Mutating a nanobody against a Nocardia DUF6968 protein

The target is a DUF6968 domain-containing protein from Nocardia: MTSIDLNDYGEFGDPIATRELISGETGGPVVVDIGAPRPHPAGWVCPYRITGIGSEPITRGVPGVDSMQALQDAVLIVGDVLASTGHPVTFHGGEPGLRRLSDR

The starting nanobody, numbered sequentially rather than by an antibody scheme: QVQLVESGGGLVQAGGSLRLSCAASGRIPSIYRMGWFRQAPGKEREFVAVVRWAGGSTDYAHSVKGRFTISRDNAKNTVYLQMNSLKPEDTAVYYCAVILLDEDFRFTLYWGQGTQVTVSS

Predicted complex (target, then binder):
Amino acid sequence: MTSIDLNDYGEFGDPIATRELISGETGGPVVVDIGAPRPHPAGWVCPYRITGIGSEPITRGVPGVDSMQALQDAVLIVGDVLASTGHPVTFHGGEPGLRRLSDR
Amino acid sequence: QVQLVESGGGLVQAGGSLRLSCAASGRIPSIYRMGWFRQAPGKEREFVAVVRWAGGSTDYAHSVKGRFTISRDNAKNTVYLQMNSLKPEDTAVYYCAVILLDEDFRFTLYWGQGTQVTVSS
């Protein structure tokens, strides 16, 4: 049985999209970066990175059958990840504005 | 540990049908997607069909649309591939693949061992 960790996507590279949030705990920035989707044995992988929660960035790869699907799912997963941390964040004083994969 | 068990391959004449199945067992956190890839001799492994576990939506490679149907049995962690109107070009080793999503939002892909499908003219 062969397994592949989707976090093994290589270099994050320059982000293609960014959302800057404010931590409700520190008042400092919480930055969500979406990396460029790239080819992967399962099709495509889109990395994301969240900085400003804890001492180290959260970064993971999200799979898709094409680059569009990987990108779409990466944006949704970020919403779930932020919610799962329990870390309060705001976007321009309001909700972070990120849908969640769990919303379906 | 995750185990994938594929079955249903074999030899069939052009125009015929086969049904593949693949069951995932062991410690299964959450199935994100499950589906099929194939690899013909001298070619790269290519996408065939996938079902998203949440909601059950499906996607297909253009070359198999209208001829192949993927379906699932949630209770058995199993996917099926109904292959109709088979052509010699469909000859390949068919691999089951599952993408799992754990509690930390990490994705892991597992491959099956593959099952041979041979379509004679």

All structures and outcomes here are a model's predictions, plausible but unverified by experiment.

By the model's reckoning, the Y32I/V50K/F105Y variant is a far weaker binder than the starting design. Originally, CDR1 Tyr32 lies against target Pro63 and Leu101 and hydrogen-bonds to Asp73, CDR2 Val50 grazes target Val65, and CDR3 Phe105 rests on a target helix. The variant has no reliable placement, so the loss cannot be traced to one mutation.

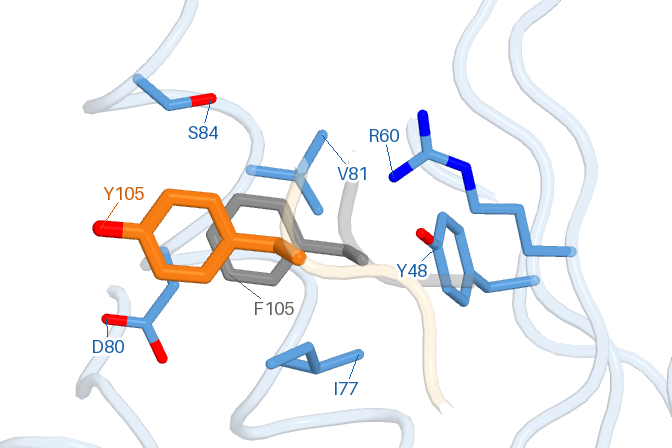
F105Y near target Ile77, Asp80, Val81 and Ser84, with the old side chain gray, the new one orange and target residues blue. Dashes in these pictures mark polar contacts in a single prediction; a bond that most other predictions lack is treated as absent in the text.

My guess from the model is that F107L/L109D greatly weakens binding. In the starting CDR3, Phe107 contacts target Leu6, Val62, Pro63 and Ile77, while Leu109 contacts target Ile4 and Ala42. Their backbones hydrogen-bond to Leu6 and Ile4, respectively. No dependable complex emerges, perhaps because a smaller side chain and a charge suit this nonpolar surface poorly.

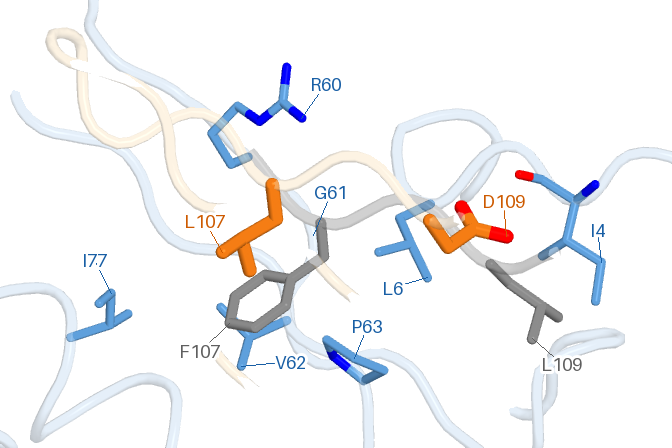
F107L/L109D with target Ile4, Leu6, Val62, Pro63 and Ile77.

Summary for F105Y alone: a predicted improvement. Like the phenylalanine, binder Tyr105 lies on target Ile77, Asp80, Val81 and Ser84. The unchanged contacts do not explain the gain, though a hydroxyl may suit this partly polar helix face. This variant becomes the working design.

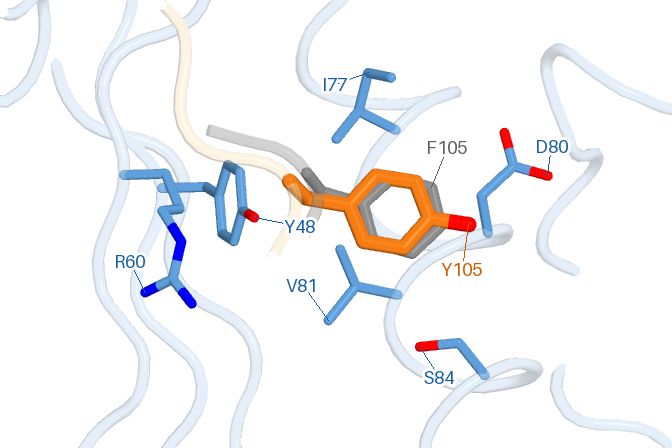
F105Y beside target Ile77, Asp80, Val81 and Ser84.

Modeling suggests that R33A/Y105G/L109I, versus the working design, greatly loosens binding. The mutations remove the binder's Arg33 side chain, which hydrogen-bonds to target Gln69, strip the ring from the helix face, and change the branching beside target Ile4. With no trustworthy structure, their effects cannot be separated.

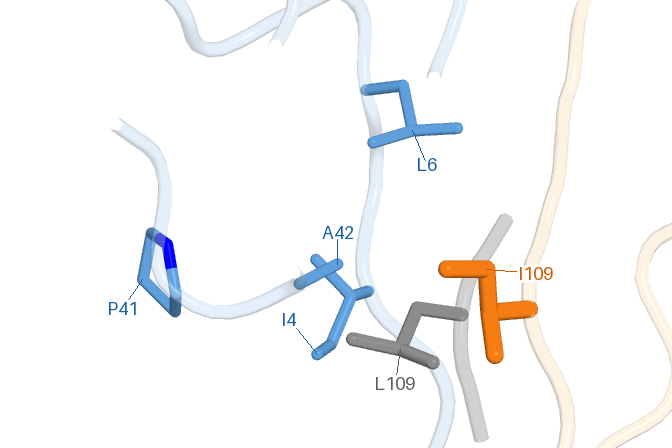
L109I with target Ile4, Leu6, Pro41 and Ala42.

The model rates P29R/R33A/R106G a far weaker binder than the working design. Binder Pro29 has no lasting target contact to lose, but Arg33 meets target Gln69 and Arg106 lies against target Arg60. The variant finds no convincing position, possibly because one or both of those arginine contacts matter.

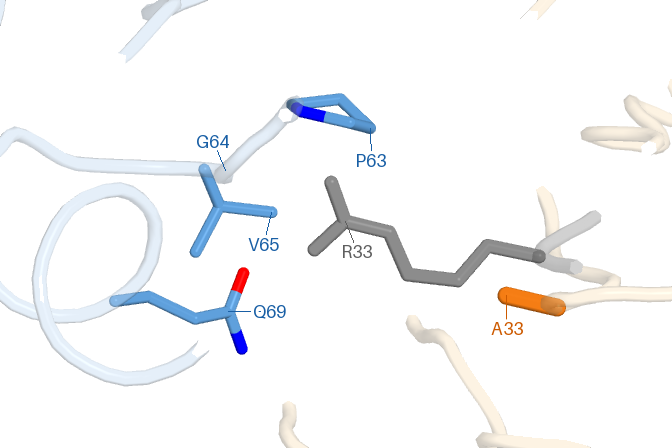
R33A near target Pro63, Gly64, Val65 and Gln69.

My expectation is that Y105R sharply weakens binding. Replacing this one binder residue leaves the model unable to place the nanobody reliably. Although arginine could in principle pair with target Asp80, its flexible, charged side chain probably covers Ile77 and Val81 less well than a ring.

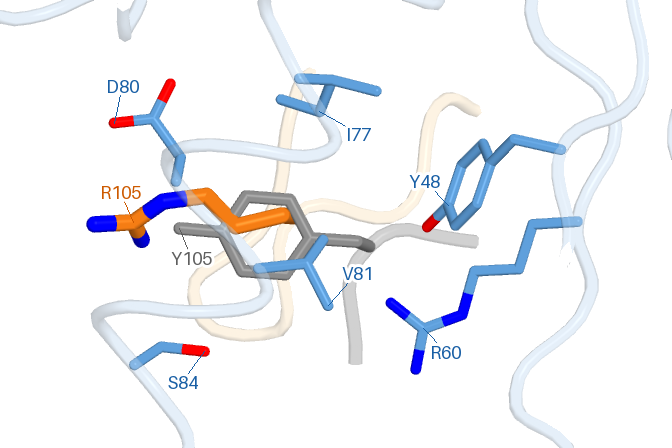
Y105R beside target Ile77, Asp80, Val81 and Ser84.

Summary for D59Y/Y105S/Y110E: a predicted setback. Binder Ser105 only brushes target Tyr48, Arg60 and Val81, giving up the tyrosine's broad helix contact. Binder Tyr59 loses the hydrogen bond that Asp59 makes to target Gln69, while Glu110 gains one to target Ser3. The losses seem to outweigh that gain.

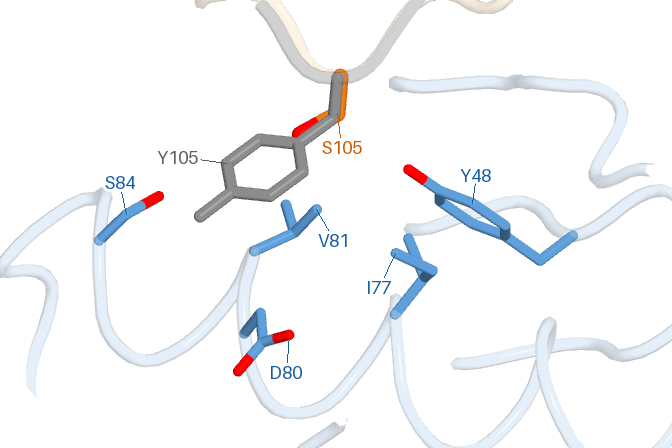
Y105S with target Tyr48, Ile77, Asp80, Val81 and Ser84.

The modeled complex suggests that D104H/Y105W leaves binding about the same. Binder His104 retains the backbone hydrogen bond to target Arg60. Trp105 still covers target Ile77, Asp80 and Val81 and now hydrogen-bonds to Ser84, so this site appears to accept a larger ring. Neither mutation is kept.

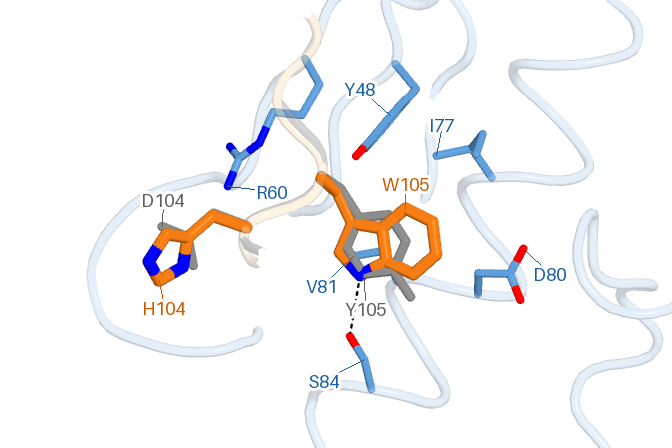
D104H/Y105W near target Arg60, Ile77, Asp80, Val81 and Ser84.

By the model's reckoning, R106G alone gives a far weaker binder. Binder Arg106 rests against target Arg60 despite their shared charge, whereas glycine hardly reaches it. Elsewhere, binder Tyr32 leaves target Pro63, and the hydrogen bonds from Asp59 to target Gln69 and from the Phe107 backbone to target Leu6 disappear. Lost packing or added flexibility may unsettle CDR3.

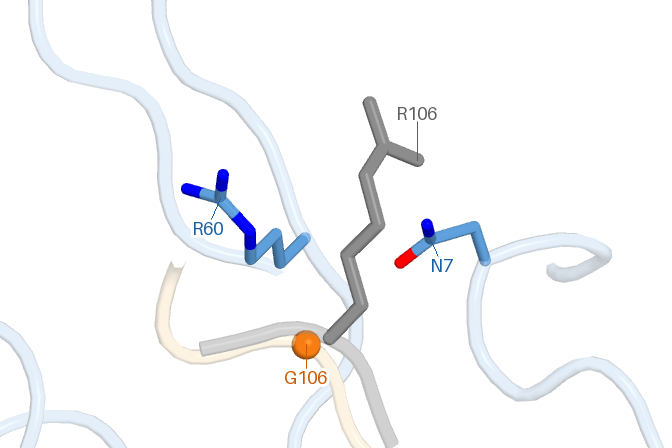
R106G with target Asn7 and Arg60.

My reading of the prediction is that F107R severely weakens binding. The binder loses the ring nestled among target Leu6, Val62, Pro63 and Ile77, and no credible complex results. That hydrophobic patch probably offers little to compensate for burying a charge.

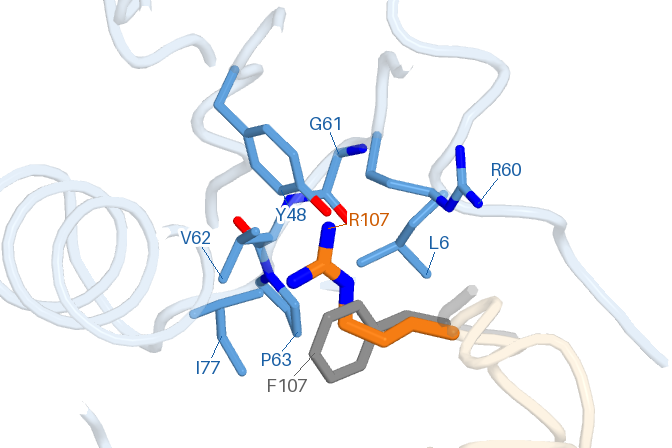
F107R laid onto the earlier design's pose, with target Leu6, Val62, Pro63 and Ile77.

Summary for R33A/D104G: a roughly neutral change in predicted binding. Binder Ala33 gives up target Gln69, while Gly104 keeps the backbone hydrogen bond to target Arg60. Binder Trp111 gains contact with target Ile4, and Tyr32 loses target Pro63. Neither replaced side chain appears essential, which points to the other mutations in the earlier R33A variants. The working design still carries only F105Y.

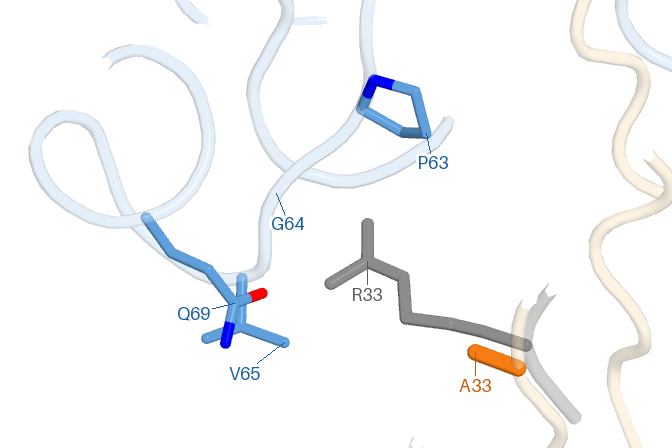
R33A beside target Pro63, Gly64, Val65 and Gln69.

The modeled complex suggests that Y32F/F107M loosens binding. Binder Met107 preserves the phenylalanine's contacts. Phe32 touches target Asp73 without the tyrosine's hydrogen bond and leaves target Pro63 and Leu101, and binder Asp59 loses its bond to target Gln69. The missing hydroxyl is a plausible cause, but methionine may also fit less well.

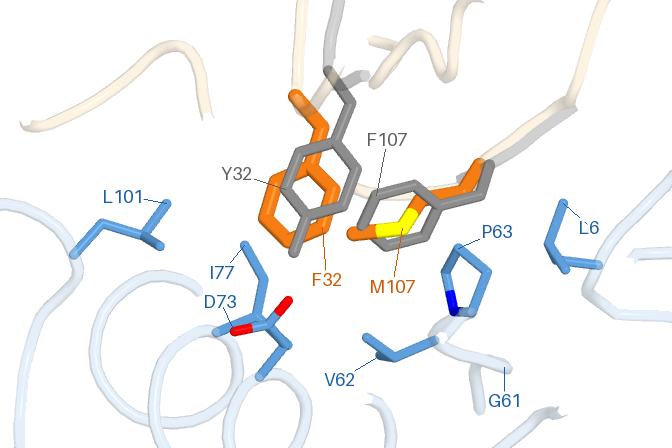
Y32F/F107M with target Leu6, Val62, Pro63, Asp73, Ile77 and Leu101.

The model judges Y105R/F107R a much weaker binder than the working design. The nanobody sits differently, with Arg105 making no stable contact and Arg107 hydrogen-bonding to the backbone of target Ser84. This fits the idea that the two rings anchor the original arrangement.

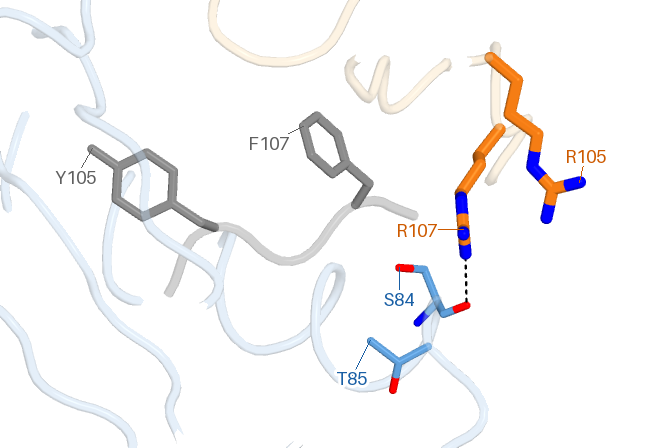
Y105R/F107R near target Ser84 and Thr85, with the old binder laid onto the new pose.

My guess from the model is that R52T/D104E strengthens binding. Binder Thr52 gives up the arginine's salt bridge to target Asp73, and Glu104 only grazes target Arg60, Val81 and Ser84, without the earlier backbone bond. Binder Tyr32 shifts its packing from target Pro63 to Asp73, and binder Arg33 and Asp59 lose their hydrogen bonds to target Gln69. In return, the binder's Leu101 meets target Ile77 and its Leu109 meets target Leu6. This nonpolar packing may outweigh the lost polar bonds. Both mutations join the working design.

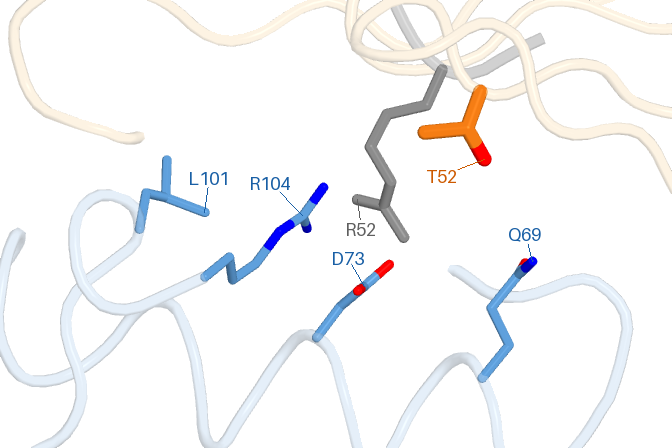
R52T with target Gln69, Asp73, Leu101 and Arg104.

Summary for the reversion T52R: a computed setback. The salt bridge to target Asp73 returns, binder Tyr32 moves back onto target Pro63, and binder Arg33 and Phe107 hydrogen-bond to target Gln69 and Leu6, respectively. The new leucine contacts vanish, however, suggesting that they are worth more in this background. Thr52 stays.

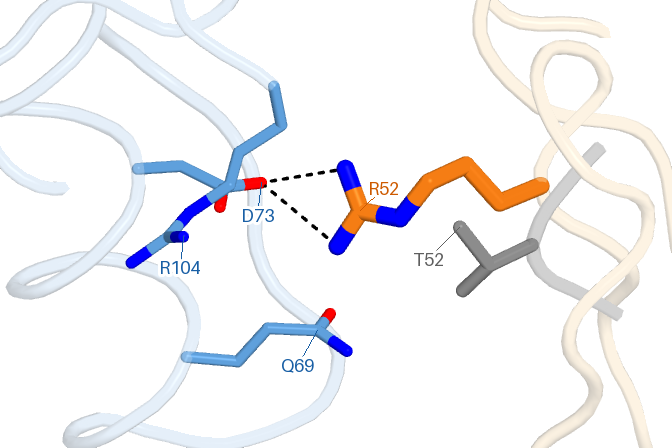
T52R near target Gln69, Asp73 and Arg104.

The modeled complex suggests that P29S/R33F/T52R, versus the working design, tightens binding. Binder Arg33, which touches target Gln69 and pairs with Asp73 in the working design, becomes a ring lying on target Pro63 and Gln69. Binder Arg52 takes over the salt bridge despite nearby target Arg104, and Ser29, like the proline, makes no steady contact. Binder Phe107 gains packing and a backbone bond with target Leu6, while Tyr32 returns to target Pro63 and the new leucine contacts again disappear. Since T52R alone is unfavorable, the gain depends on its companions, most plausibly Phe33. All three are carried forward.

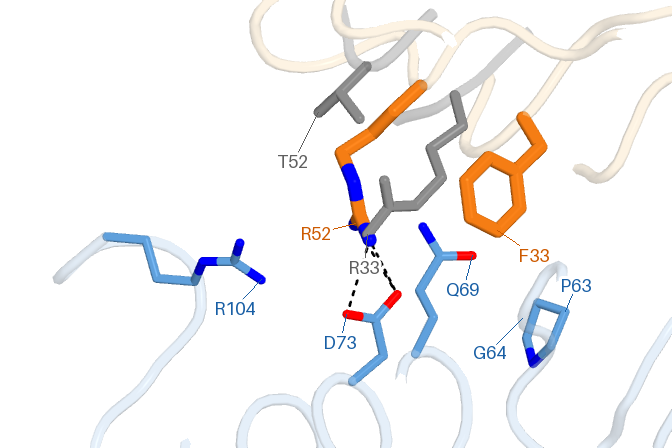
R33F/T52R with target Pro63, Gly64, Gln69, Asp73 and Arg104.

By the model's reckoning, Y32L/Y110H binds far more weakly than this working design. Leucine cannot reproduce the hydrogen bond from binder Tyr32 to target Asp73, and histidine shrinks the ring that rests on target Met1 and Ser3. The variant's placement is uncertain, and either mutation could be responsible.

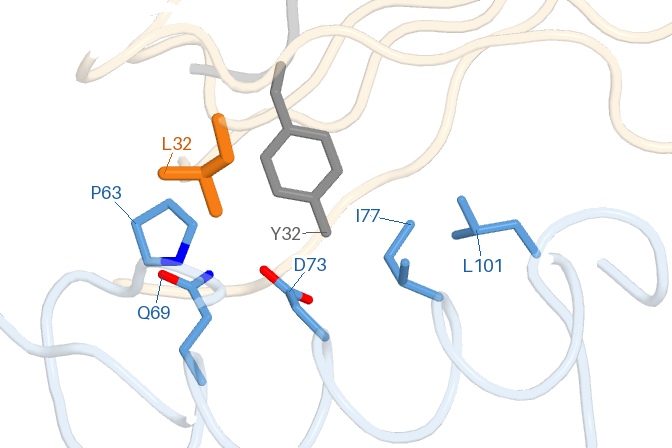
Y32L beside target Pro63, Gln69, Asp73, Ile77 and Leu101.

My expectation is that F33Y/F107Y/T108P greatly weakens binding. Both binder rings that touch target Pro63 gain hydroxyls, and proline replaces binder Thr108, which only skims target Ser3, Ile4 and Leu6. No reliable complex is found. Proline might distort the backbone pairing on either side of it, or a hydroxyl might sit badly in nonpolar surroundings.

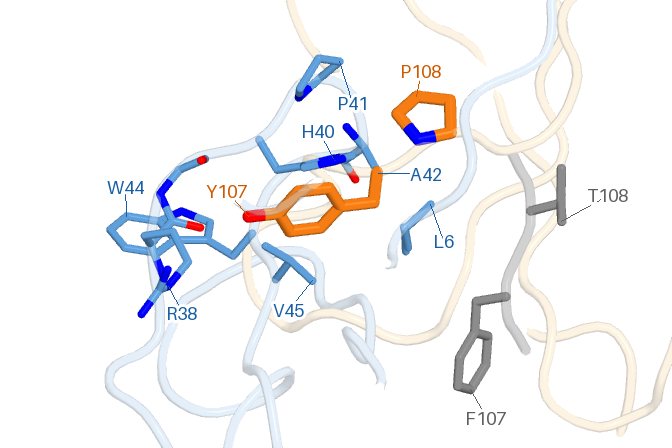
F107Y/T108P laid onto the earlier design's pose, with target Leu6, Pro41, Ala42 and Trp44.

The best design carries P29S/R33F/D104E/F105Y, has the original Arg52 restored, and is predicted to bind far better than the start: QVQLVESGGGLVQAGGSLRLSCAASGRISSIYFMGWFRQAPGKEREFVAVVRWAGGSTDYAHSVKGRFTISRDNAKNTVYLQMNSLKPEDTAVYYCAVILLDEEYRFTLYWGQGTQVTVSS

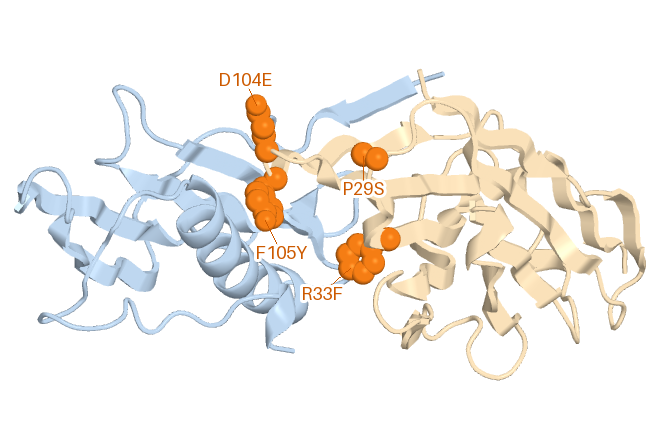
The final complex, with the target pale blue, the binder pale orange and side chains that differ from the start as orange spheres.

The predictions favor a binder whose CDR3 presents two aromatic rings. Position 105 suits tyrosine, and apparently tryptophan, against the target helix from Ile77 to Ser84. Position 107 suits phenylalanine among target Leu6, Val62, Pro63 and Ile77. Between them, Arg106 is worth keeping despite the like charge of target Arg60. The backbones of binder Phe107, Leu109 and Trp111 pair with the target's N-terminal segment, with Leu109 and Tyr110 adding side-chain packing.

Outside CDR3, the model favors binder Tyr32 hydrogen-bonded to target Asp73, and probably Phe33 on target Pro63 and Gln69. Binder position 52 depends on context: threonine is preferred alongside Arg33 and Glu104, while arginine features in the best design alongside Phe33. Binder position 104, which mostly bonds through the backbone, appears tolerant. The clearest things to avoid are arginine at 105 or 107 and glycine at 106. Combined mutations also argue, less directly, against small residues at 105, replacing Tyr32, proline at 108 and a negative charge at 109.